The target is a DUF2622 domain-containing protein from Devosia chinhatensis.

Target sequence: MHRHTVRIVLYEATMPDYLTLYAEAERLGFTDVIVADDGRLYKMPPGEYDIVSPLNAFAVRELAQMAASATGRNNAVLVTEAGIRTWFNLLPLN

Starting nanobody binder, numbered sequentially along the chain: QVQLVESGGGLVQAGGTLKLSCAASGSISSLEWMAWYRQAPGKQRELVASITQDGSTSYADSVKGRFTISKDNAENTLYLRMNSLKPEDTAVYYCKAIRIRFGIPTDYWGQGTQVTVSS

All structures and binding outcomes here are computed predictions, not measurements.

## Variant 1

Problem: Binder D54, in CDR2, forms a salt bridge with target R3 and rests against V52. With D54W, would predicted binding get stronger?

Solution: No, it is predicted to weaken greatly. No reliable pose emerges; losing the charge pair is a plausible cause.

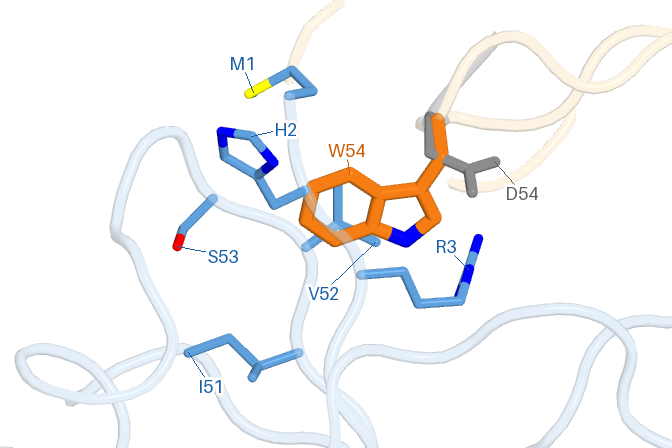
D54W overlaid on the parent pose near target R3 and V52, with the old side chain gray, the new one orange and target residues blue. These views use one predicted model apiece and draw its polar contacts as dashes; the text goes by what most predictions agree on, which may be fewer bonds.

## Variant 2

Problem: Binder F102, in CDR3, contacts target Y22, A25, E26, F30, T31, D32 and Y49. Does F102E reduce predicted affinity?

Solution: Yes, predicted affinity falls sharply, and the binder's placement is uncertain. A carboxylate probably suits neither the aromatic nor the acidic neighbours.

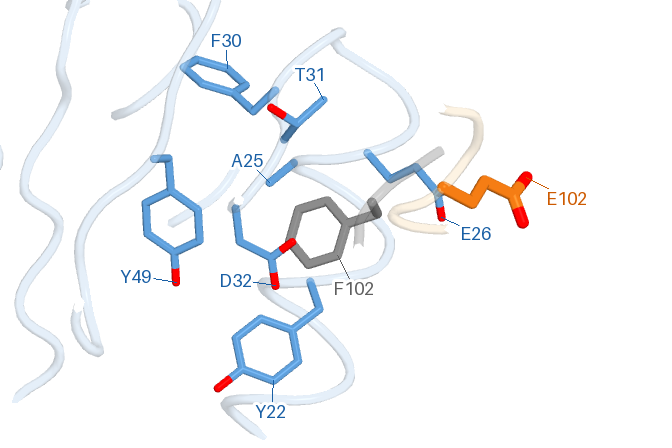
F102E overlaid on the parent pose, with target Y22, E26, F30, D32 and Y49.

## Variant 3

Problem: D54G removes the binder side chain that meets target R3 and V52. Would this swap give a better predicted binder?

Solution: No, a far worse one is predicted, with no dependable pose. Glycine adds no bulk, which points toward the missing salt bridge.

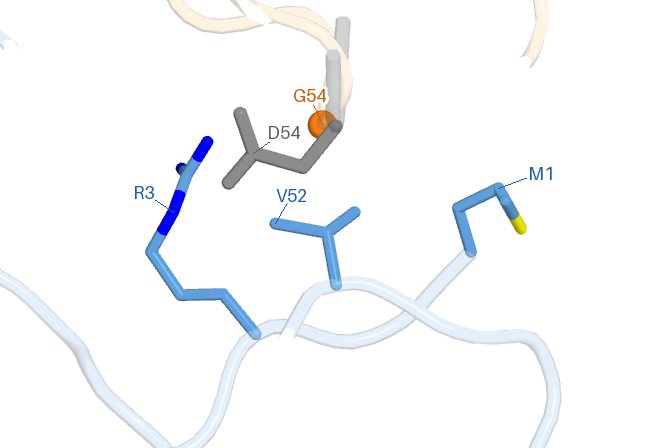
D54G with target M1, R3 and V52.

## Variant 4

Problem: D54Y puts an aromatic ring where the binder pairs with target R3. Would modelled binding strengthen?

Solution: No, modelled binding is much weaker, and the pose is unresolved. Tyrosine's hydroxyl presumably cannot stand in for a negative charge.

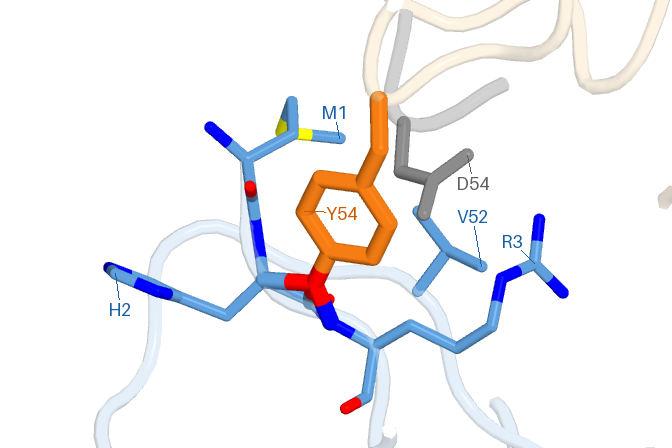
D54Y with target M1, H2, R3 and V52.

## Variant 5

Problem: Binder I98, in CDR3, lies against target G39. Does I98Q lower the expected affinity?

Solution: Yes, a large drop is expected. The new contacts are uncertain, but polar glutamine may cover the target glycine less well than isoleucine.

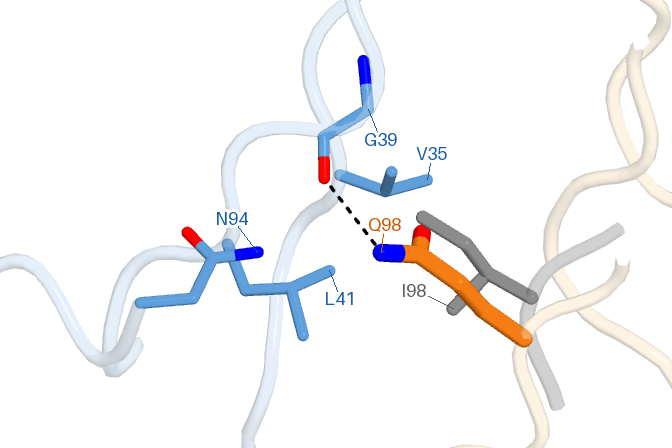
I98Q with target V35, G39 and L41.

## Variant 6

Problem: I98R brings a positive charge to the same contact with target G39. Is a better binder predicted?

Solution: No, the prediction is far worse, without a trustworthy pose. Arginine may be too long and too costly to strip of water here.

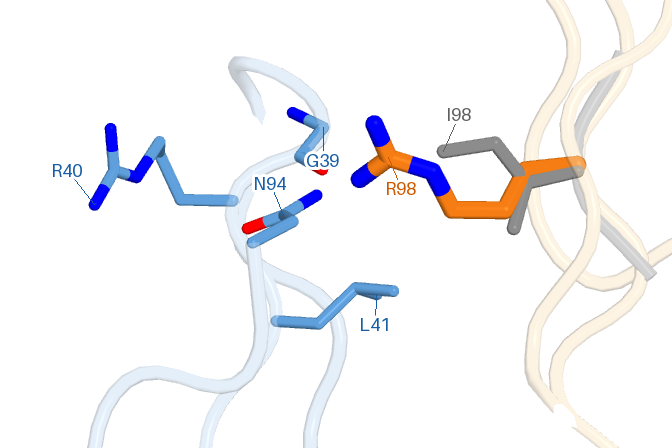
I98R overlaid on the parent pose, with target G39, R40 and L41.

## Variant 7

Problem: I98T keeps a branched side chain beside target G39. Would computed binding get stronger?

Solution: No, computed binding weakens severely, and no clear pose is found. Branching alone seems insufficient; all three swaps suggest that isoleucine's nonpolar bulk matters.

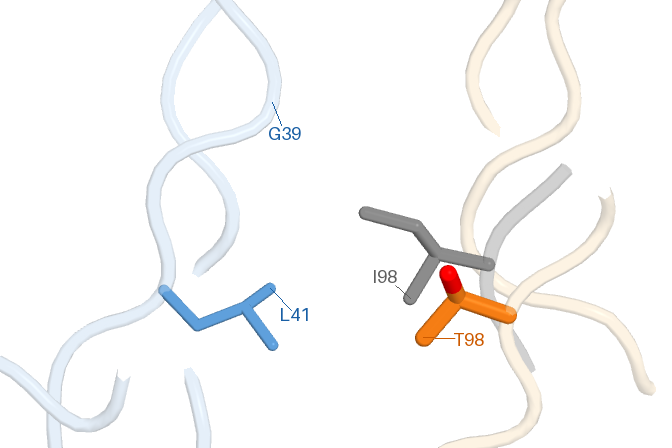
I98T with target G39 and L41.

## Variant 8

Problem: Binder I100, in CDR3, nestles against target V33 and L41. Does I100Y reduce predicted affinity?

Solution: Yes, the predicted loss is large. The complex cannot be placed reliably, perhaps because a hydroxyl-bearing ring fits this aliphatic patch poorly.

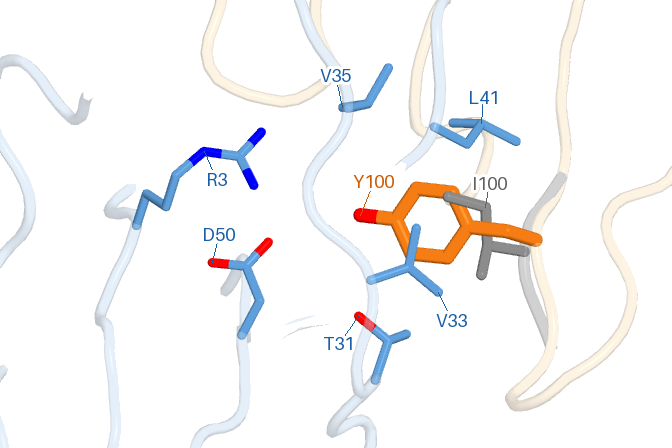
I100Y overlaid on the parent pose, with target V33, V35 and L41.

## Variant 9

Problem: F102M replaces the binder ring among target Y22, E26, F30 and Y49 with a flexible chain. Would it make a better predicted binder?

Solution: Yes, a better binder is predicted, and F102M joins the parent sequence, the best design so far. M102 touches target E26 and hydrogen-bonds to it through its own backbone, while binder G103 loses its backbone bond to target D32. These sparser contacts do not explain the gain, though methionine, unlike glutamate, preserves nonpolar character.

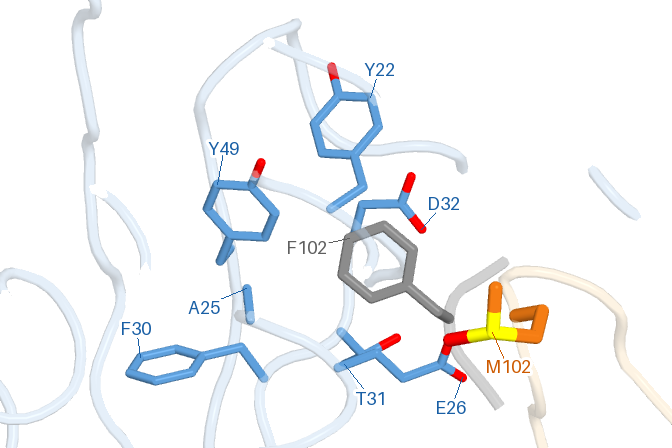
F102M with target Y22, E26, F30, D32 and Y49.

## Variant 10

Problem: Binder E32, in CDR1, only grazes target V35. If the parent sequence carried E32H, would predicted binding strengthen?

Solution: Yes, it is predicted to strengthen, and E32H is kept. H32 merely brushes target T31 and V35, so contacts explain little. Removing a negative charge near an aspartate-rich surface may help.

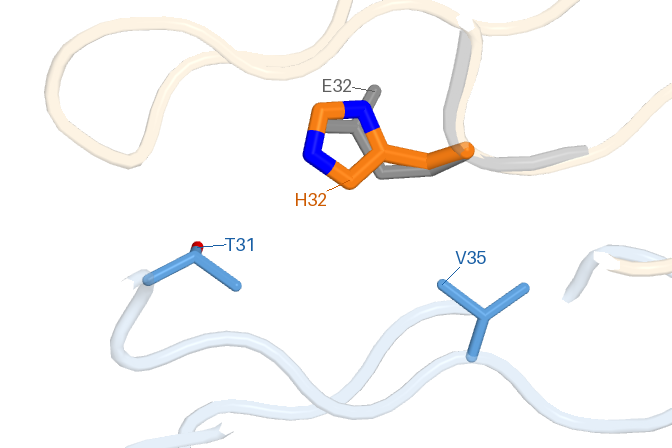
E32H with target T31 and V35.

## Variant 11

Problem: Binder Q53, in CDR2, leans on target V52. Does Q53Y lower modelled affinity?

Solution: Yes, modelled affinity drops steeply. Y53 retains the V52 contact and adds a hydrogen bond to target D50, so the contacts leave the loss unexplained.

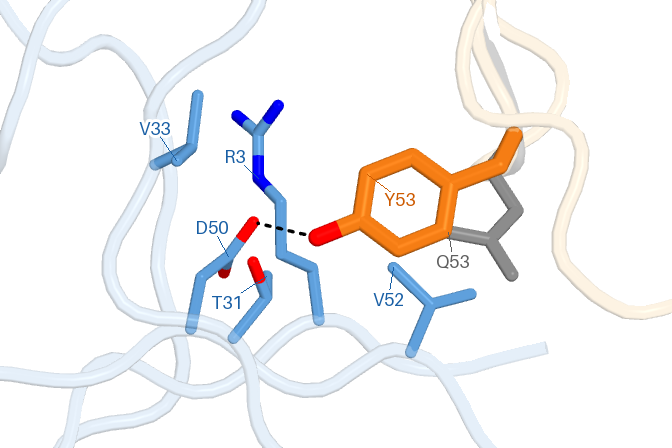
Q53Y with target R3, D50 and V52.

## Variant 12

Problem: Binder S50, in CDR2, hydrogen-bonds to the backbone of target D37. Is S50D expected to give a better binder?

Solution: No, a much worse binder is expected, with no settled pose. The added carboxylate is probably repelled by target D37 and D38.

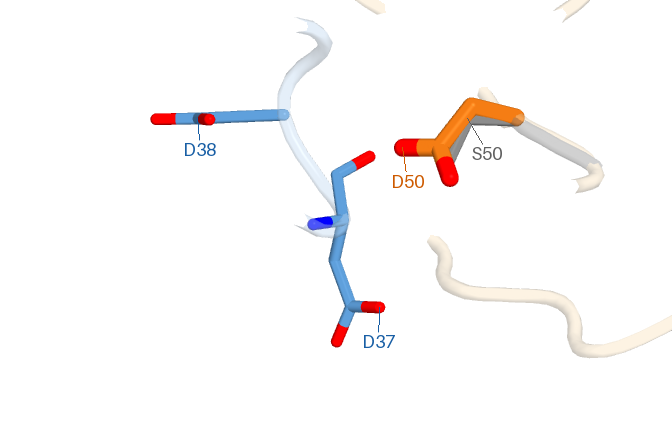
S50D overlaid on the parent pose, with target D37 and D38.

## Variant 13

Problem: With F102M+E32H in place, binder D54 touches target R3 and V52 and retains its salt bridge. Would D54Y strengthen predicted binding in this setting?

Solution: No, weaker binding is predicted. Y54 spreads over target M1, H2, R3 and V52, while binder L47 and S58 lose target D38 and D37, respectively. Broader packing apparently cannot repay the lost charge pair.

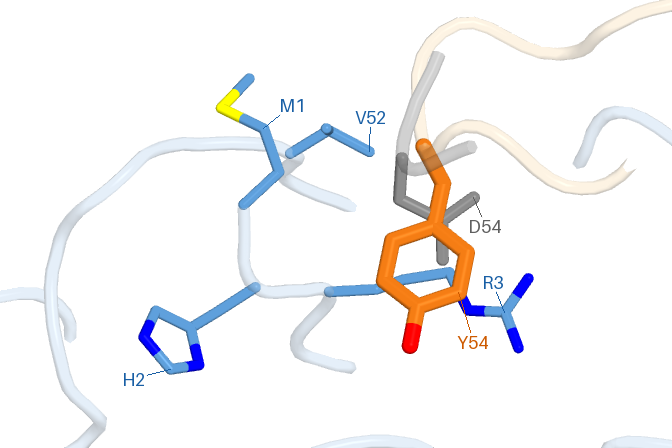
D54Y beside target M1, H2, R3 and V52.

## Variant 14

Problem: The backbone of binder G103, in CDR3, now hydrogen-bonds to target Y22. Does G103S reduce computed affinity?

Solution: No, computed affinity rises greatly, and G103S enters the parent sequence. S103 hydrogen-bonds to target D32, and binder H32 and I100 settle against target T31. Binder M102 gains target A25 but loses its backbone bonds to Y22 and E26. The new hydroxyl may anchor the loop in a better-fitting position.

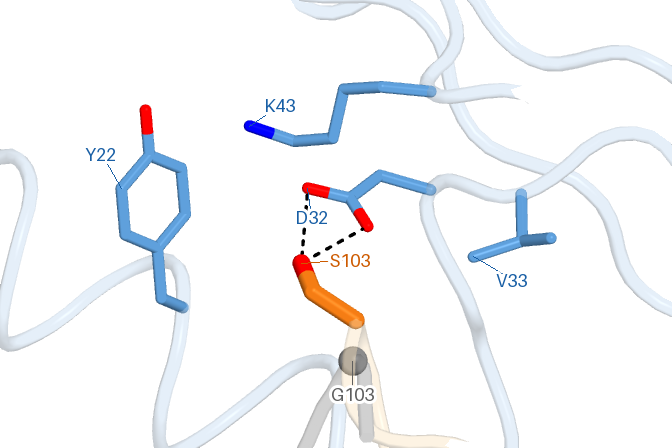
G103S with target Y22, D32, V33 and K43.

## Variant 15

Problem: Binder I100 now contacts target T31, V33 and L41. Would I100F give a better predicted binder?

Solution: No, a worse one is predicted. F100 additionally reaches target V35, and binder W33 gains contacts with target A36 and D37. However, target D32 loses its backbone pairing with binder M102, and binder S103 bonds to it through backbone instead of side chain. As with tyrosine, a ring may displace the loop.

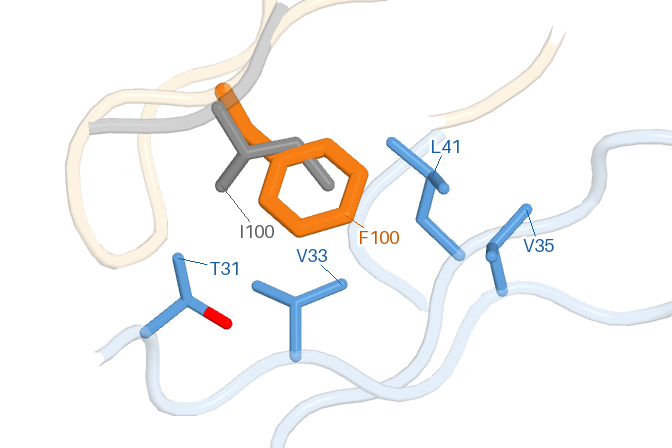
I100F with target T31, V33, V35 and L41.

## Variant 16

Problem: Binder T52, in CDR2, scarcely reaches target R3 and D37. With T52F, would modelled binding get stronger?

Solution: No, modelled binding weakens. F52 meets target V35, A36 and D37, and binder S103 gains a bond to target Y22. Yet binder D54 loses packing against target R3 and V52, and binder I100 leaves target L41, suggesting that the ring shifts the interface.

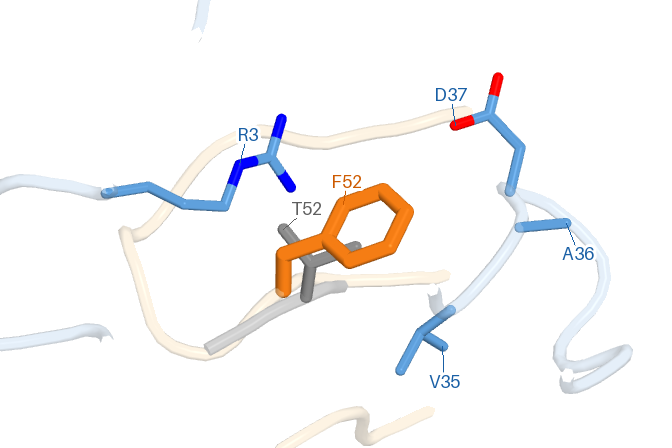
T52F with target R3, V35, A36 and D37.

## What the target wants

The best design carries E32H+F102M+G103S. It is predicted to bind far better than the start, with a confidently modelled interface.

Final sequence: QVQLVESGGGLVQAGGTLKLSCAASGSISSLHWMAWYRQAPGKQRELVASITQDGSTSYADSVKGRFTISKDNAENTLYLRMNSLKPEDTAVYYCKAIRIRMSIPTDYWGQGTQVTVSS

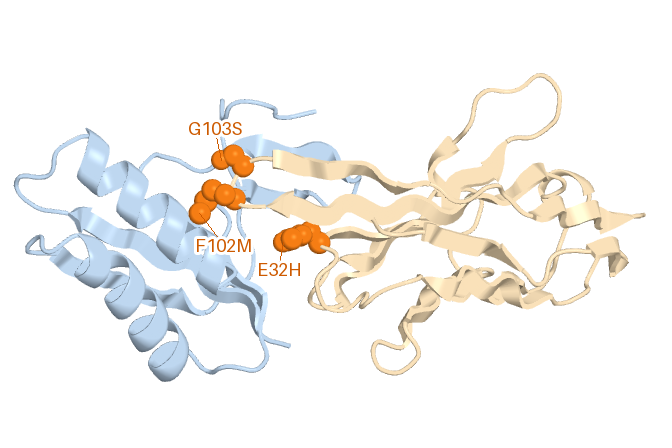
The final complex, with the target pale blue, the binder pale orange and the side chains of E32H+F102M+G103S as orange spheres.

In the binder's CDR3, the predictions favor isoleucine at 100 against target T31, V33 and L41, flexible nonpolar methionine at 102 near target Y22 and Y49, and serine at 103 bonding to target D32. In CDR2, they favor aspartate at 54 opposite target R3 and neutral serine at 50 against the target's D37 backbone. In CDR1, they prefer histidine to glutamate at 32, while W33, never swapped, covers target V35, D38 and G39.

The predictions disfavor acidic side chains at binder positions 50 and 102, polar replacements for I98, and the aromatic rings tried at 52, 53, 54 and 100, even where these add contacts.